Designing a minibinder against a Leptospira YkgJ family protein

The target is a YkgJ family cysteine cluster protein from Leptospira, possibly a single domain of it.

Target sequence: MDLKKIIDKVTGTPVASWLVPLINAYLTHDERTEQDLKKIVNKTGRKIACRPGCTACCKNQSIILSAFEIAGISYYICEILDKEMQNRIVDKLERYTSETMECPFLIDERCSVYPLRPLVCRTFHVLDKECTIQEDVSITRPNDIALPSEETAAHVAFEFLNIPQFGIRTLSQKKKEFKNGIMMKIMSPMHELNWSHLIENIKRFSSNQNS

Starting binder: MKEKEIEELMKKGEKLMEEMEKTKDKKKKRKIIEEMQQVSQEIFEKSDGEINQELQDFLAQMLLYELLQ

In silico complex, binder last:
Amino acid sequence: MDLKKIIDKVTGTPVASWLVPLINAYLTHDERTEQDLKKIVNKTGRKIACRPGCTACCKNQSIILSAFEIAGISYYICEILDKEMQNRIVDKLERYTSETMECPFLIDERCSVYPLRPLVCRTFHVLDKECTIQEDVSITRPNDIALPSEETAAHVAFEFLNIPQFGIRTLSQKKKEFKNGIMMKIMSPMHELNWSHLIENIKRFSSNQNS
Amino acid sequence: MKEKEIEELMKKGEKLMEEMEKTKDKKKKRKIIEEMQQVSQEIFEKSDGEINQELQDFLAQMLLYELLQ
């Protein structure tokens, strides 16, 4: 389901208060990053190697995310995915430890929550050659990394900070917090987080669907 | 110093999640959601945006309670 359809679905519900700003941050990121990557290609003559079906980043414990991105993923699993997929994700989450390399949301070599995947899963791109499994391009090929502009990062942050839990109301406050690094301060490595509450949430939601 | 205030906020959030579990009335649920959002705002303010793993798990837990209802 595309992001704009999810906005339509949640409009008027309490969840929209934080989920709509989160989705707007994702939409802003995707639109501006496409423009930034075109500029890099035009300037350098190099090509973007990343494609929607690539799973290398999903197998490296490289994912960091905020509580809001976790909640967005939970919304997608509970409200959009079917029961079979919910059960498969629960099984992977129950086996997920700090030593697990593969993302628990990777199912059949595809991201099961692709529309609401975290910002980092939308940001990282490599030039010329696809990543190999467990390759850390920042070490092996640092000059092949293509990132969105600082301006894109700022605009994404300004949308993200519309989430009411931040209590930030003005552009001046958003600029201050962005400059102070709030976007990195609010994130934790996926493999270090406690997923038991998400597991319980999915199980409760699945039970209600059957009644 | 701020650690004590954050601990008190986490206890307040825990009570709100317990209330959410017990509450069936939609108007009361919406009020509890608003209070949980306020607790989250205070946590972000007191932590100066520095969200460690324990706080991250706690904030996510409160958001997941909003989804259940």

All structures and effects described here come from a prediction model rather than from measurement, and real binding may differ.

1. D57F, in the binder's third helix, is predicted to bind worse than the starting sequence. D57 lies against target N194 and hydrogen bonds to its backbone. Phenylalanine reaches further, touching target I70, L193, W195 and H197 as well, but its ring cannot make that bond. Although a few contacts form elsewhere, the binder's loop loses the salt bridge from E50 to target K185 and the contact from I51 to target I186. The added nonpolar surface apparently does not repay these losses, and D57 stays.

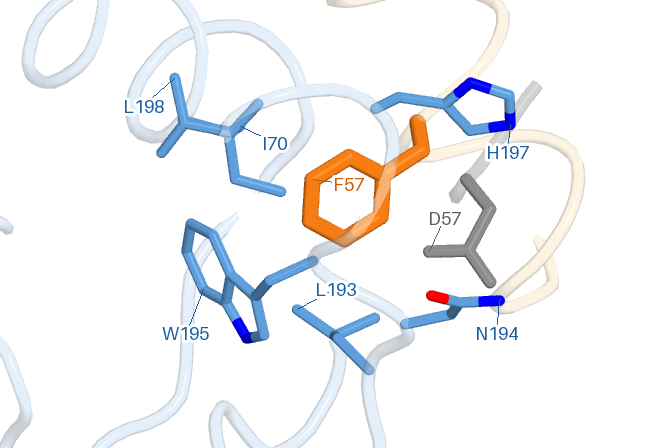
D57F beside target I70, L193, N194, W195, H197 and L198, with the old side chain in gray, the new one in orange and target residues in blue. The close-ups each come from a single predicted structure, whose polar contacts are dashed; the text goes by what most predictions agree on, which may be fewer bonds.

2. With L63F/E66R, both in the third helix, predicted binding is far worse. In the parent sequence, L63 sits among target W18, A67, F68 and A71, while E66 accepts a hydrogen bond from target W18. The model cannot place the variant reliably, so its contacts are unknown. A rigid ring could crowd the leucine's site, and arginine cannot accept the tryptophan's hydrogen bond, but either swap could be responsible. Neither is kept.

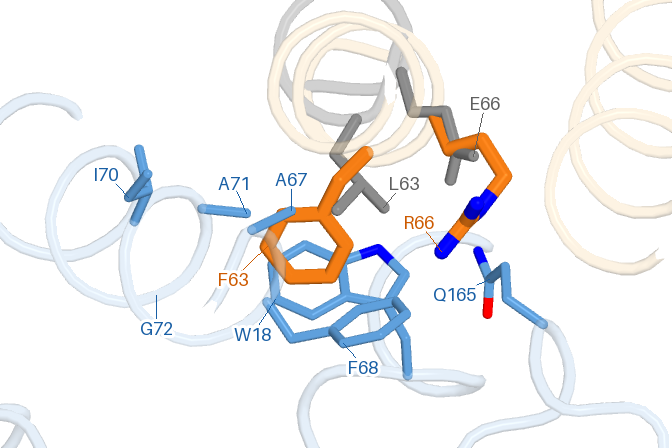
L63F/E66R laid onto the parent's pose, near target W18, A67, F68, A71 and Q165.

3. The swap I51Y is predicted to bind much worse. I51, in the loop between the binder's second and third helices, rests against target I186 and forms a backbone-to-backbone hydrogen bond with target K185. Tyrosine still touches I186, but the backbone bond disappears, as do the salt bridge from binder E50 to target K185 and the bond from binder Q56 to the backbone of target A67. Binder F44 also leaves target F68 and meets I182. The larger side chain seems to unseat the loop, so isoleucine is retained.

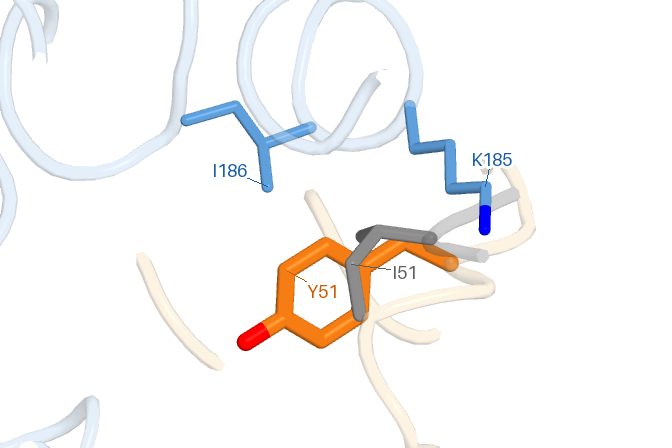
I51Y with target K185 and I186.

4. Q37H/A60K changes the second and third helices together and is predicted to bind worse. Binder Q37 hydrogen bonds to target S17 and lies against Q165; histidine keeps the Q165 contact and moves its hydrogen bond there. At binder position 60, lysine touches target A67 and I70 as alanine does, and adds a bond to the backbone of target N194. Meanwhile binder D57 loses its packing against N194, and binder I51 leaves target I186. The long lysine may intrude on the aspartate's site, though the two swaps cannot be separated. Both are dropped.

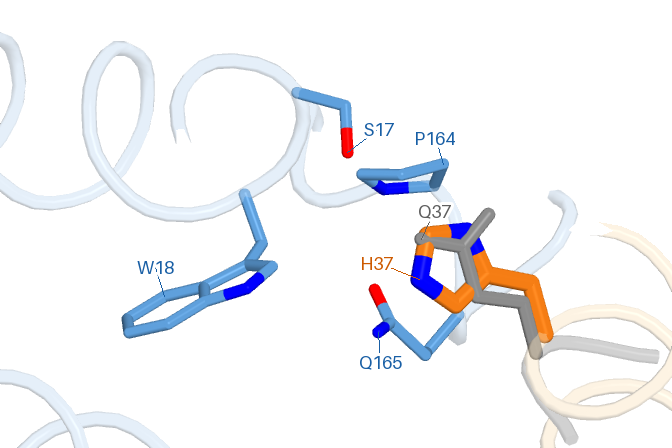
Q37H with target S17, W18, P164 and Q165.

5. Predicted binding is far worse for Q41D. Q41, in the binder's second helix, lies along target Q165 and G167, where a target helix gives way to a loop. No dependable complex emerges for the variant. Aspartate is shorter and charged, so it may fail to cover this surface while being costly to shield from water. The parent keeps its glutamine.

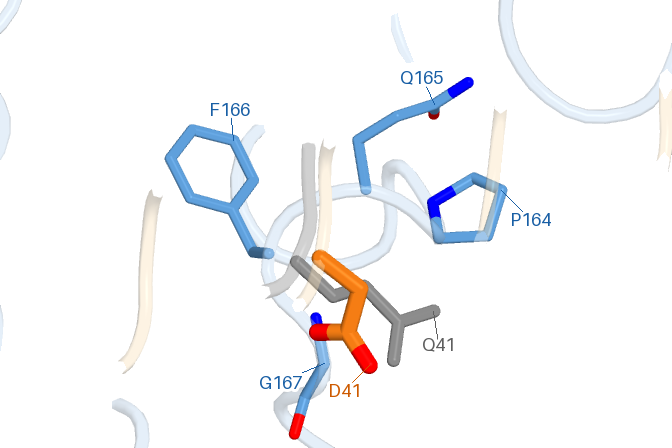
Q41D with target P164, Q165, F166 and G167.

6. Q37E is predicted to bind better. The binder's glutamate gives up the hydrogen bond to target S17, keeps the contact with Q165 and adds one with P164. Further away, binder Q56 gains a hydrogen bond to target S188. The new charge forms no salt bridge, so the benefit may come from how a side chain of nearly the same shape settles against P164 and Q165. The S17 bond appears dispensable. This variant becomes the parent sequence.

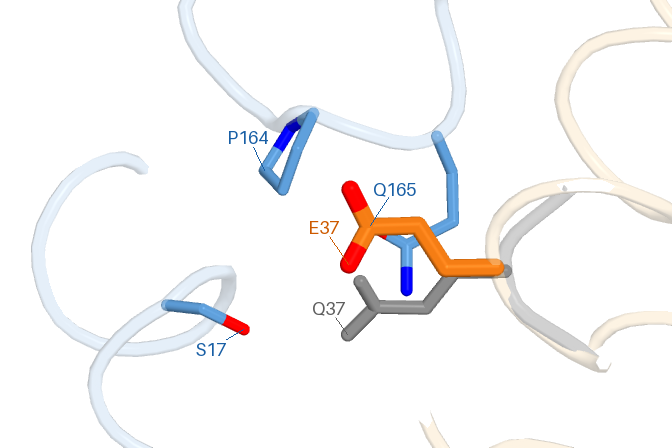
Q37E with target S17, P164 and Q165.

7. At the same position, E37Y is predicted to bind far worse than the new parent. Tyrosine touches target Q165 but no longer P164. Binder Q41 loses a backbone-to-backbone hydrogen bond with target Q165, and the salt bridge between binder E50 and target K185 breaks. The site seems to suit a slim, flexible side chain more than a ring, which is also consistent with the histidine in variant 4, although that came with a second swap. E37 stays.

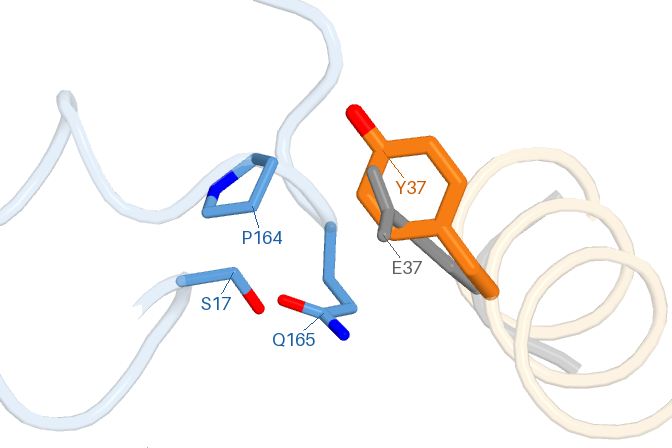
E37Y with target S17, P164 and Q165.

8. F44Q leads to much worse predicted binding. From the binder's second helix, F44 contacts target F68, Q165 and F166, forming a small aromatic cluster across the interface. With glutamine, the model finds no trustworthy binding arrangement. A polar amide is a poor substitute for a ring among phenylalanines, and this cluster is probably one of the binder's anchors. F44 is kept.

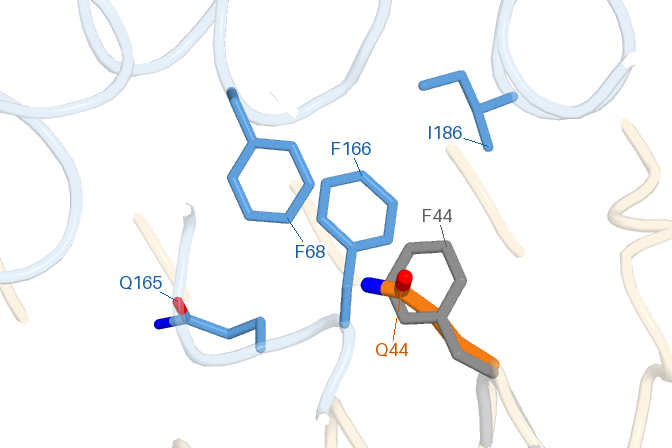
F44Q laid onto the parent's pose, with target F68, Q165, F166 and I186.

9. The pair G49E/A60Y is predicted to bind far worse. G49, in the binder's loop, only grazes target K185 and I186, and glutamate makes no more than a glancing contact with K185. Tyrosine at binder position 60 extends beyond target A67 and I70 to A71, H197 and L198. Yet binder E50 loses its contact and salt bridge with target K185, and binder I33 leaves target P14. The tyrosine may wedge the partners apart, or the loop may need glycine's flexibility. Neither swap carries forward.

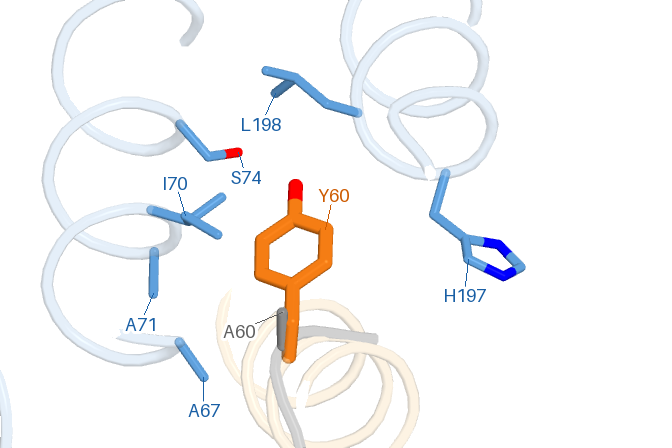
A60Y with target A67, I70, A71, S74, H197 and L198.

10. Q56N, in the third helix, is predicted to bind better. Binder Q56 hydrogen bonds to target S188 and to the backbones of target A67 and I186. Asparagine, one carbon shorter, preserves all these bonds and the contact with target S66, while giving up packing against A67, S188 and L193. A shorter amide has less freedom to lose on binding, which may explain the gain. The improvement comes despite binder L63 leaving target A67 and binder E50 losing its salt bridge to target K185, so that bridge is unlikely to explain the earlier declines by itself. N56 joins E37 in the parent sequence.

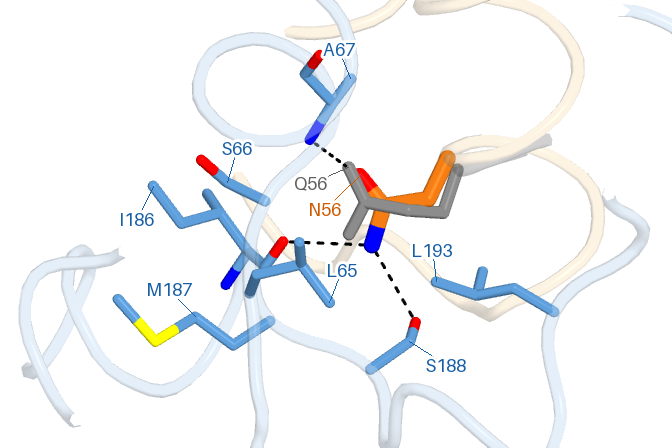
Q56N with target L65, S66, A67, I186, S188 and L193.

11. For L63I, the prediction is far worse binding. Isoleucine touches the same target residues as the parent's leucine: W18, F68 and A71. The only contact lost is between binder I33 and target P14, so the contacts do little to explain so large a drop. Isoleucine branches closer to the backbone and is less favorable in a helix, and it may fit this site poorly despite its equal size. L63 remains.

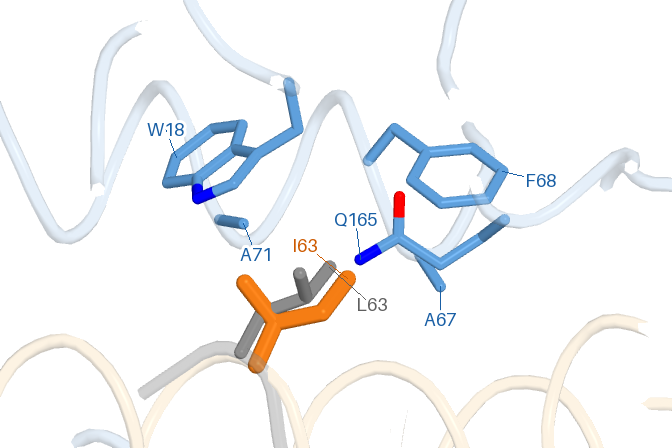
L63I with target W18, A67, F68, A71 and Q165.

12. A60E/L67F, both in the third helix, is predicted to bind much worse. Each new side chain keeps its predecessor's partners: target A67 and I70 for binder position 60, and target V15, S74 and Y75 for binder position 67. The salt bridge from binder E50 to target K185 returns, but binder N56 loses its contact with target S66 and its bond to the backbone of target I186, and binder E37 leaves target Q165. A charge against nonpolar residues or a bulkier ring could each shift the helix. Both swaps are discarded.

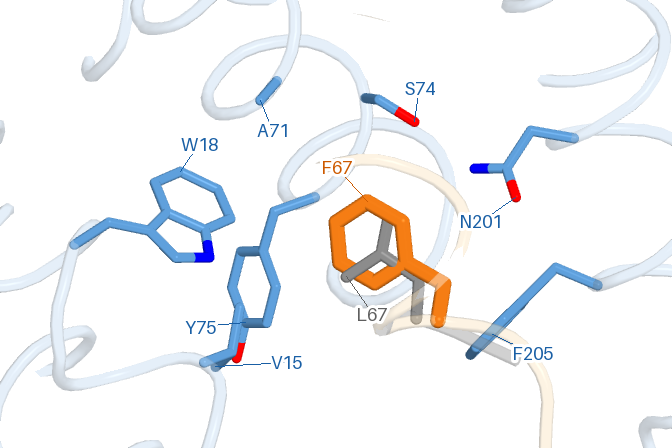
L67F with target V15, W18, A71, S74, Y75, N201 and F205.

13. Combining G49E/L63A gives far worse predicted binding. The model is too unsure of the complex to define new contacts. Alanine would leave a gap where binder L63 meets target W18, F68 and A71, and the sensitivity seen with L63I makes this a plausible cause. However, the loop swap G49E also appears in variant 9 and may contribute. The parent is unchanged.

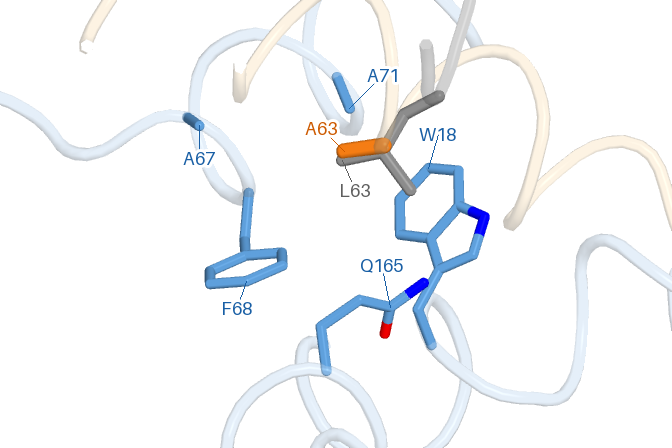
L63A laid onto the parent's pose, with target W18, A67, F68, A71 and Q165.

14. Q53P/L68R alters both ends of the third helix and is predicted to bind better. Binder Q53 only brushes the target, whereas proline sits against target S188 and E192, and its rigid ring is often well tolerated at the start of a helix. At binder position 68, arginine keeps leucine's contacts with target N201 and R204, and adds a hydrogen bond to N201 and a salt bridge to target E200. These polar neighbors seem to suit it despite the like charge of R204 nearby. Binder L67 also trades target S74 for A71. Either swap may account for the gain, and both enter the parent sequence.

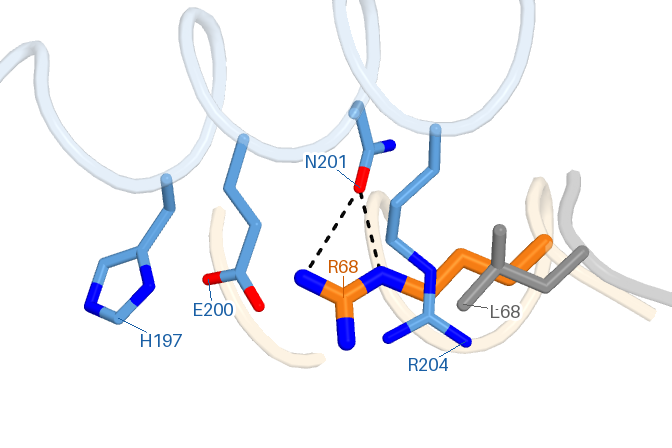
L68R with target H197, E200, N201 and R204.

15. P53R/L64V is predicted to bind far worse. Arginine at binder position 53 makes a salt bridge with target E192 but loses proline's contact with S188. Binder L64 lies against target H197 and L198 and forms a backbone hydrogen bond to N201; the shorter valine touches only N201. Binder R68 also loses its salt bridge to target E200, and binder Q41 its backbone bond to target Q165. The new charge pair apparently cannot offset these losses, though the share of each swap is unknown. Neither is kept.

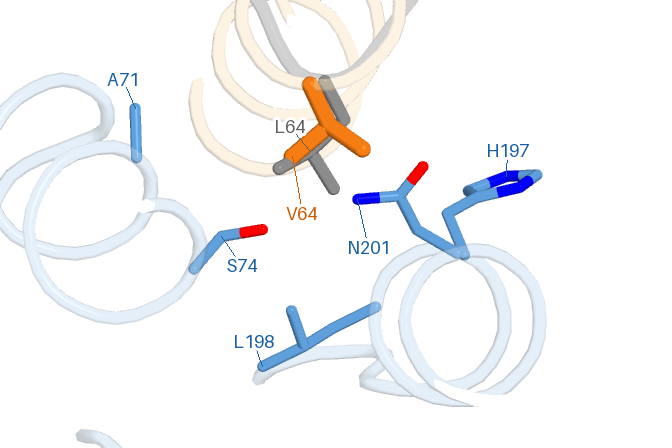
L64V with target A71, S74, H197, L198 and N201.

The best design is variant 14, which carries Q37E/Q53P/Q56N/L68R. It is predicted to bind far better than the starting sequence, and the model is confident in its interface.

Final binder: MKEKEIEELMKKGEKLMEEMEKTKDKKKKRKIIEEMEQVSQEIFEKSDGEINPELNDFLAQMLLYELRQ

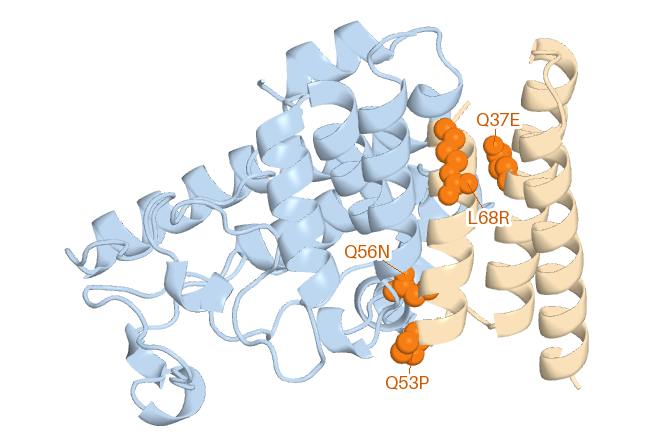
The whole final complex, with the target in pale blue, the binder in pale orange and the side chains that differ from the start as orange spheres.

Against this target, the predictions favor a closely fitted nonpolar core. Binder F44 supplies an aromatic ring for target F68 and F166, and binder L63 meets target W18, F68 and A71, where even isoleucine fares badly. Binder I51 covers target I186 while its backbone pairs with target K185. A small residue at binder position 60 and leucines at 64 and 67 also appear preferable, though their alternatives are tested only in paired swaps.

Around that core, the predictions favor polar side chains of the appropriate length: binder E37 and Q41 along target P164 to G167, the short amide of binder N56 bonding to target S188 and nearby backbone, and binder D57 bonding to the backbone of target N194. Binder P53 and R68 are favored as a pair, with the arginine reaching target E200 and N201. The swaps to avoid are large rings at binder positions 37, 51 and 57, aspartate at 41, glutamine at 44 and departures from leucine at 63. Extra contacts or a new salt bridge do not reliably improve predicted binding when the existing fit is disturbed.